# Antibody Fv design against a Marinagarivorans OmpA-OmpF porin (OOP family)

Target sequence (possibly a single domain): MNYVSINGERYEKRLLDLATTYTTGRGEGELSKKEVLSLITCAKDGMSVTEPELKTLYFIRQNFNFSRAAIELFDAQMLTL

Starting Fv, numbered sequentially along each chain: VH: QVQLKQSDAELVKPGASVKISCKASGYTLIGVLMHWVKQKPEQGLDWIGYINMRNGYTKYNEKFKDKVTLTADKSSSTASMHLNSLTSEDSAVYFCKRIFVPPDYWGQGTTLTVSS VL: DILMTQSHKFMSTSVGDRVSITCKASQDISYFLAWYQQKPGRSPKVLIYSATTRHTGVPDRFTGSGSGTDFTLTISNVQSEDLTDYFCQQDLNQLDTFGVGTKLELK

Modelled complex:
Amino acid sequence: MNYVSINGERYEKRLLDLATTYTTGRGEGELSKKEVLSLITCAKDGMSVTEPELKTLYFIRQNFNFSRAAIELFDAQMLTL
Amino acid sequence: QVQLKQSDAELVKPGASVKISCKASGYTLIGVLMHWVKQKPEQGLDWIGYINMRNGYTKYNEKFKDKVTLTADKSSSTASMHLNSLTSEDSAVYFCKRIFVPPDYWGQGTTLTVSS
Amino acid sequence: DILMTQSHKFMSTSVGDRVSITCKASQDISYFLAWYQQKPGRSPKVLIYSATTRHTGVPDRFTGSGSGTDFTLTISNVQSEDLTDYFCQQDLNQLDTFGVGTKLELK
């Protein structure tokens, strides 16, 4: 399915799956700059960022850990969306 | 429904250490960061840091990095905050919280009193 | 550190009035600002996040506005239960700081 429901709100499954993948498994504990760029690129794949995608990116921002450089990039990119 | 239950109030002597715990209950598969906040009487809030409940990664406010150690037990869904070398400046109410876009969940607070 | 300044520690109002509580950031924090309400002996509750987005279940008499450095929480038609403490909080780059709060009192 395209969406995941969390507390009655719908979020983009692809973005959540990527963030989860990037922060689990082999030695990766935080989102990197490269992984942030990948998330943003994935969100823009339909030309402009949709409201569900924007809501999902904000959820990822609040609920996942980032390297210092990655969160700075993420917050700068969020300004352009 | 998600709830955060914190351990009981503590009265301790200067120089001691203390552990404050925060147990999450309810359906919590998503939303993995547990934040900790300090509130002194008549003062604002200080962000202490967070722990990722899934992988144990921590981020600290520099102000607290030598005072506080955050830990998590994924199997019991319990986060713990360890404070060392207590002084009267550590007397405060301490909160755990988890952020969802809706809703925002806070523990009930744990009052720590450091008394000589 | 980003300093969050709430210029009024206390504000007096009456039930039914409209009141605006202000918060100023020491640097541009874009829209990364939240407003909290806290009643005595209780944990804080989020009212507004992302500067202007009302949290689910928050009455529409609470409105957040501003971006950059200057932010306002406006309470229209003040109710008796609104006479409590309000904090702003920024979280740019996941590095949180809080204002010292504004206590809203009965005139």

All structures and binding effects here were predicted by computation, not measured.

## Candidate 1

Judged against the starting design, heavy L33A + heavy I99L + light L92D + light L95K had a far looser predicted hold on the target. Heavy L33 had rested against target N63 and F64, heavy I99 against target Q62, and light L92 against target D75. The candidate could not be placed reliably, so its contacts were unknown. Shrinking heavy 33 and putting an acid beside target D75 were plausible costs.

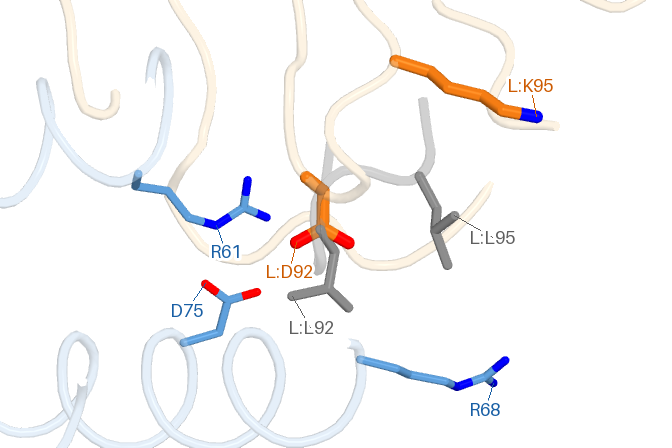
Light L92D + L95K near target R61, R68 and D75, with old side chains gray, new ones orange and target residues blue. Dashes in these pictures mark polar contacts in a single prediction; the description keeps to bonds found in a majority of the models.

## Candidate 2

Heavy Y50W + heavy I99L + light L92I + light N93S was assessed next, and its predicted binding was weaker than the starting design's. The heavy-chain replacements kept their contacts with target Q62, N63 and N65. In CDR-L3, light I92 only grazed target D75, while light S93 gave up asparagine's packing on target I71 and E72 and its backbone hydrogen bond to D75. This loosening may have contributed.

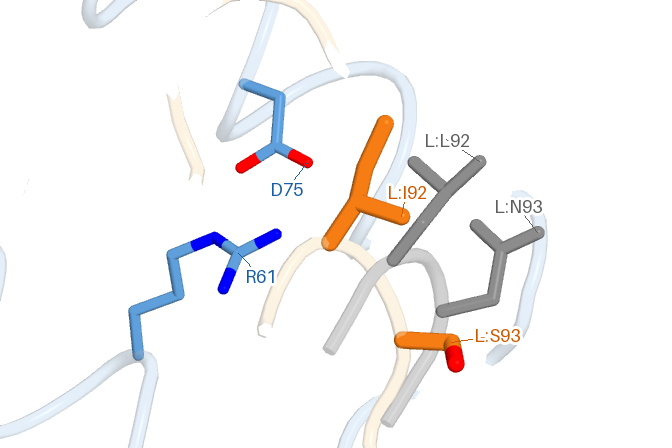
Light N93S + L92I near target R61 and D75, with the old binder overlaid on the new pose.

## Candidate 3

For heavy L33F + heavy P102D, the predicted effect on binding was unfavorable relative to the starting design. The larger ring at heavy 33 in CDR-H1 kept target N63 and F64 and also reached N65. However, heavy D102 put a negative charge near target E9, which proline had only brushed, and heavy Y105 lost its hydrogen bond to target N7. Repulsion may have outweighed the extra packing.

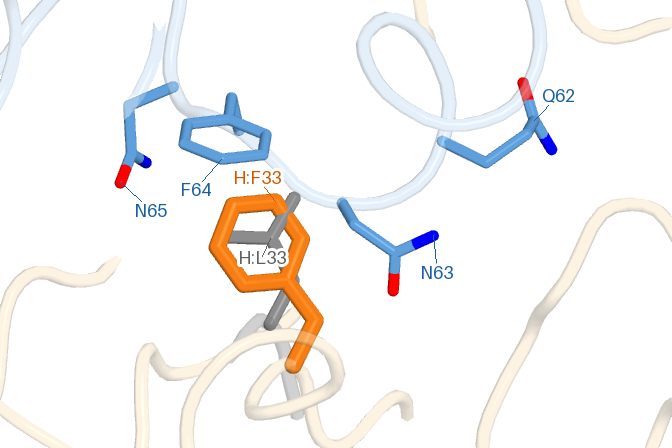
Heavy L33F beside target Q62, N63, F64 and N65.

## Candidate 4

The heavy G31N + heavy L33F + light T53K + light L92K variant was predicted to bind better than the starting design. Heavy F33 spread across target Q62 through N65, where helix gives way to loop, and heavy Y50 gained a hydrogen bond to target N65. Heavy N31 and light K53 made no lasting contact, and light K92 left target D75 to graze R61. The broad aromatic face was the likeliest contributor, though it was not tested alone. All four swaps were carried forward.

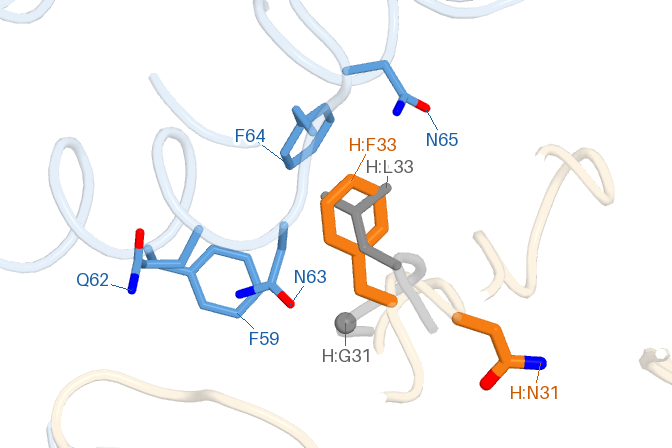
Heavy L33F + G31N near target F59 and Q62 through N65.

## Candidate 5

Heavy R54E + light D91V + light N93H gave a far worse predicted binder than the best design so far, candidate 4. Heavy R54 in CDR-H2 had hydrogen-bonded to the side chain and backbone of target T23, whereas glutamate, which cannot donate such bonds, made no stable contact. Light V91 lay against target Q62 with a backbone hydrogen bond, but lacked aspartate's side-chain bond to Q62 and its backbone link to R61. Light H93 lost an already faint contact. Removing polar anchors from both chains probably explained the drop.

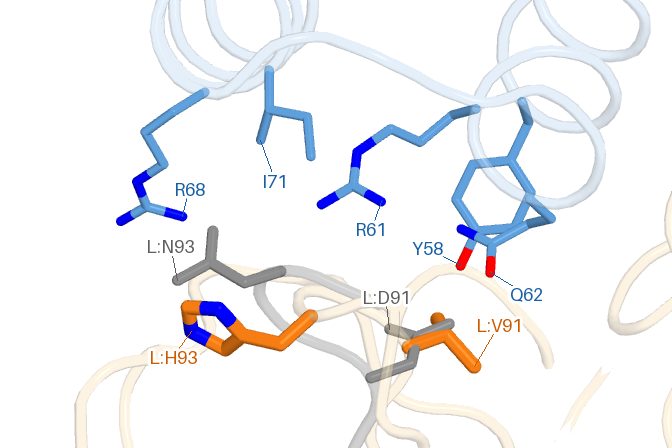
Light D91V + N93H near target Y58, R61, Q62 and I71.

## Candidate 6

Heavy H35R + heavy V101L + light N93I was predicted to lose affinity relative to candidate 4. Heavy R35 gained a hydrogen bond to the backbone of target Q62, heavy L101 reproduced valine's contacts with target Y11, K55 and Y58, and light 93 stayed peripheral. Heavy Y50 and N52, however, both lost their hydrogen bonds to target N65. The long arginine may have disturbed that neighboring site.

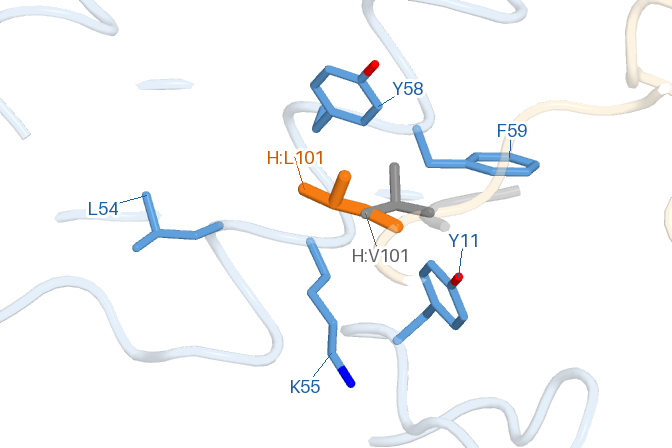
Heavy V101L among target Y11, K55, Y58 and F59.

## Candidate 7

Against candidate 4, heavy M53P + heavy F100L + heavy V101H had a firmer predicted hold. In CDR-H3, heavy L100 kept phenylalanine's hydrophobic contacts with target I6 and F59. Heavy H101 traded valine's contact with target Y58 for one with E9, stayed against K55, and met Y11 with both packing and a side-chain hydrogen bond. Heavy 53 had no regular target contact before or after, so proline may have acted through loop shape. The three swaps were kept, with their individual shares unresolved.

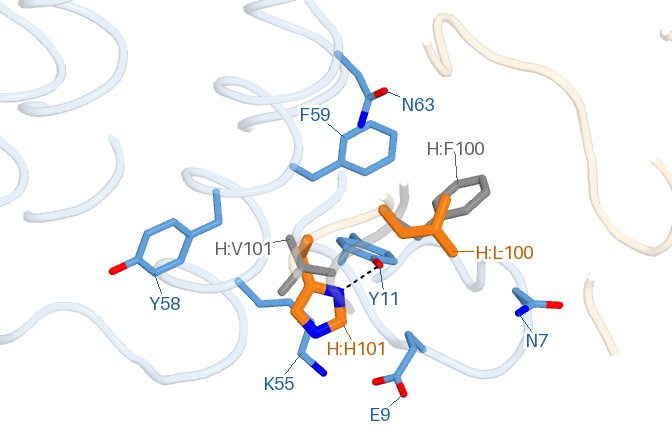
Heavy V101H + F100L near target E9, Y11, K55, Y58 and F59.

## Candidate 8

The next variant carried heavy Y105L + light D91V, and its modelled binding was weaker than that of the best design so far, candidate 7. Leucine could not supply heavy Y105's hydrogen bond to target N7. Light V91 again lay on target Q62, losing aspartate's salt bridge to R61 and side-chain hydrogen bond to Q62. Both sites appeared to prefer polar partners.

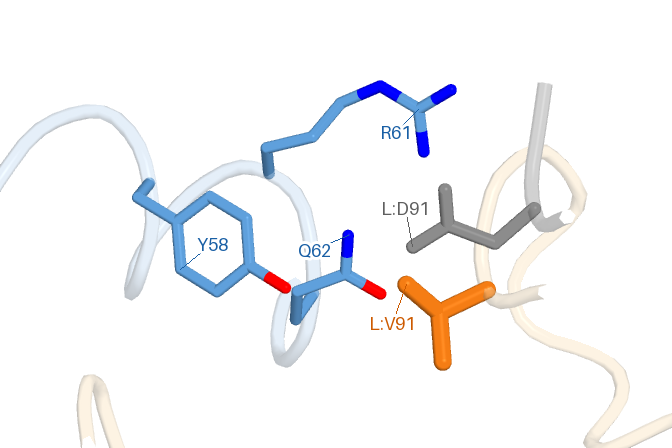
Light D91V beside target Y58, R61 and Q62.

## Candidate 9

Heavy F33L + light Y31N + light F32Y was evaluated against candidate 7, and the computed effect on binding was strongly unfavorable. Heavy L33 touched only target N63, where the ring had covered Q62 through N65. In CDR-L1, light N31 lost tyrosine's packing on target M78 and L79 and its hydrogen bond to the M78 backbone. Light Y32 added a hydrogen bond to target D75 and contact with Y58, apparently too little to offset two missing aromatic surfaces.

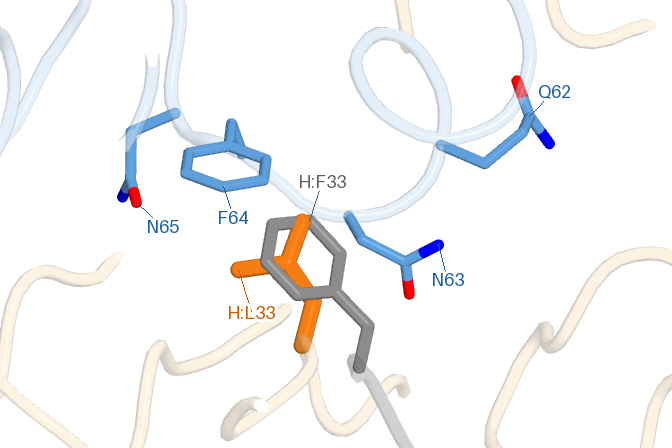
Heavy F33L beside target Q62, N63, F64 and N65.

## Candidate 10

The heavy Y50W + heavy Y57R + heavy L100W variant was predicted to bind far worse than candidate 7. Heavy R57 formed a salt bridge with target E30, and heavy W100 added contact with target Y11. Yet target N65 lost heavy Y50's hydrogen bond and heavy Y57's packing, and light D91 lost its salt bridge to target R61. The bulky replacements may have shifted the Fv off these anchors.

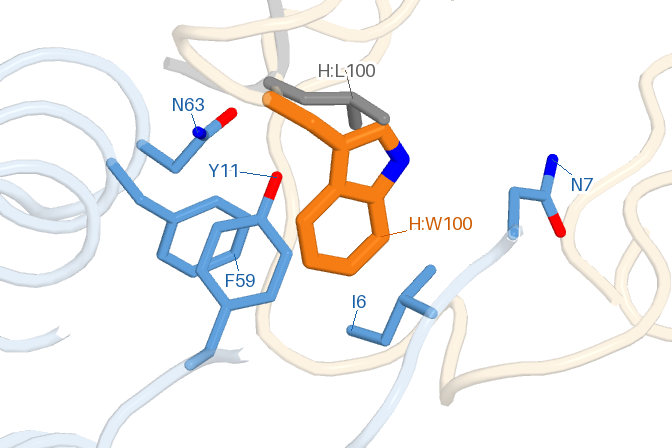
Heavy L100W among target I6, N7, Y11, F59 and N63.

## Candidate 11

Light S30G + light Y31R + light D91Y produced a worse predicted binder than candidate 7. Light S30 had only skimmed target L79, so glycine removed little contact. Light R31 failed to replace the ring on hydrophobic target M78 and L79, while light Y91 leaned on target Q62 without aspartate's salt bridge or hydrogen bonds. Either loss could have accounted for the result.

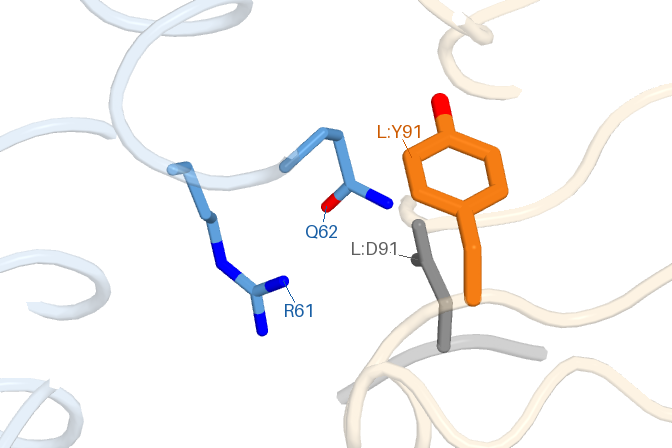
Light D91Y beside target R61 and Q62.

## Candidate 12

Heavy H101G + light F32A was predicted to gain affinity over candidate 7. Heavy G101 gave up histidine's contacts with target E9, Y11 and K55, and light A32 gave up most of the ring's contact with target R61 and D75. Their neighbors filled in: heavy L100 made a backbone hydrogen bond to target Y11, and light Y31 both packed against and hydrogen-bonded to target D75. Less bulk may have let the loops settle, although the contacts alone did not clearly explain the gain. Both swaps were carried forward.

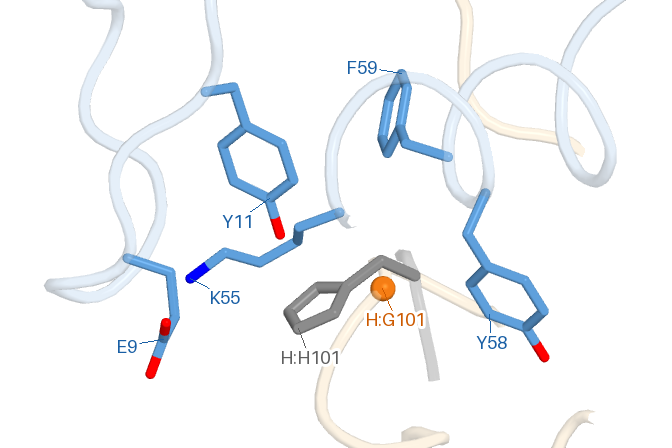
Heavy H101G near target E9, Y11, K55, Y58 and F59.

## Candidate 13

Judged against the best design so far, candidate 12, heavy F33I + heavy I99T + light Y31V + light D91I had a far looser predicted hold. No dependable binding arrangement emerged. The original residues had gripped target Q62 through F64 (heavy F33 and I99), D75, M78 and L79 (light Y31), and R61 (light D91). Replacing them together probably removed too much support.

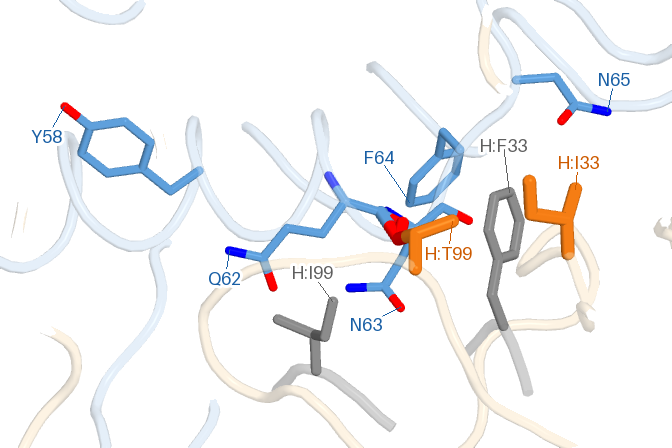
Heavy F33I + I99T near target Y58 and Q62 through N65.

## Candidate 14

With heavy F33R + heavy Y50L + heavy Y57L + light Y49V, predicted binding was far weaker than candidate 12's. Heavy R33 hydrogen-bonded to target N65 and the backbone of Q62 and F64. However, both leucines largely let go of target N65, heavy N52 lost its bond there too, and light V49, a framework residue, no longer reached target Y58. The new hydrogen bonds apparently could not make up for four lost rings.

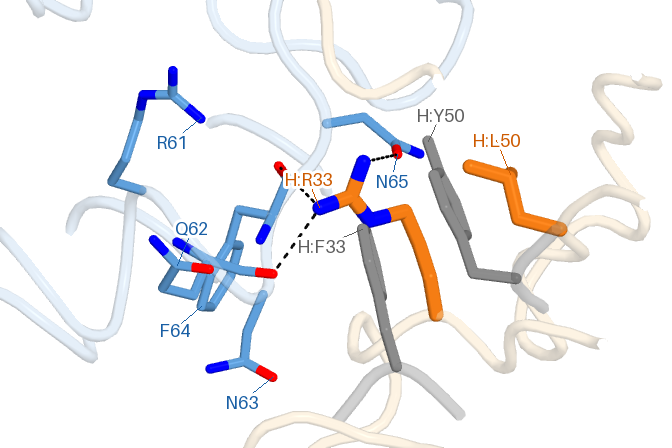
Heavy F33R + Y50L beside target R61 through N65.

## Candidate 15

For heavy N31H + heavy G101V + light D91Q, the predicted effect relative to candidate 12 was strongly unfavorable. Heavy H31 lost asparagine's contact with target F64. Heavy V101 settled on target Y58, while heavy L100 lost its backbone bond to target Y11. Light Q91 hydrogen-bonded to target Y58 but, being neutral, could not keep the salt bridge to R61. Light K92 also came close to that arginine's like charge, though it paired with target D75. Poorer charge matching at R61 was one plausible cause.

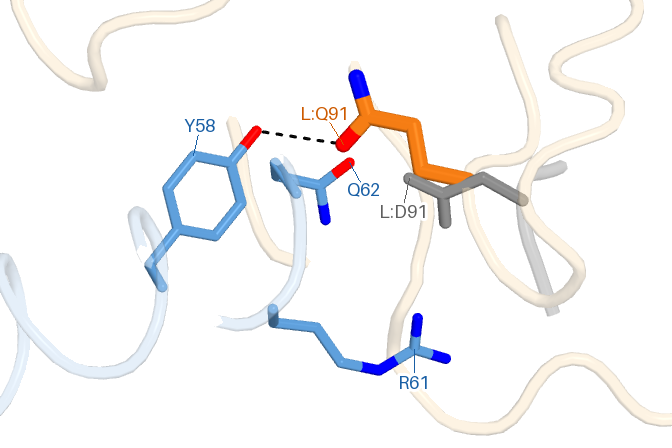
Light D91Q beside target Y58, R61 and Q62.

## Final design and target preferences

Candidate 12 was the best overall, with a confidently modelled interface and far better predicted binding than the start. It carried heavy G31N + L33F + M53P + F100L + V101G and light F32A + T53K + L92K.

Final sequences: VH: QVQLKQSDAELVKPGASVKISCKASGYTLINVFMHWVKQKPEQGLDWIGYINPRNGYTKYNEKFKDKVTLTADKSSSTASMHLNSLTSEDSAVYFCKRILGPPDYWGQGTTLTVSS VL: DILMTQSHKFMSTSVGDRVSITCKASQDISYALAWYQQKPGRSPKVLIYSATKRHTGVPDRFTGSGSGTDFTLTISNVQSEDLTDYFCQQDKNQLDTFGVGTKLELK

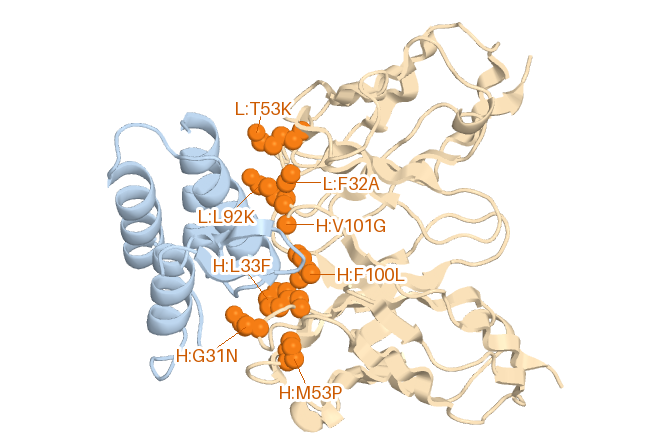
The final complex, with the target pale blue, the binder pale orange and side chains changed from the start as orange spheres.

The predictions favored an interface centered on target R61 through N65, though swaps always came in groups, so each preference was an inference. The core called for an acid at light 91 for target R61 and Q62, a phenylalanine ring at heavy 33 over Q62 through F64, and heavy I99 beside Q62 and N63. Target N65 suited hydrogen bonds from heavy Y50 and N52, backed by the ring of heavy Y57.

Around that core, the predictions favored light Y31 on target D75, M78 and L79, light Y49 on target Y58, heavy R54 as a donor to target T23, and heavy Y105 bonding to target N7. Small residues at heavy 101 and light 32 worked well together. They disfavored neutralizing light 91, removing the anchoring rings, placing tryptophan at heavy 50, and bringing acids near target E9 or D75.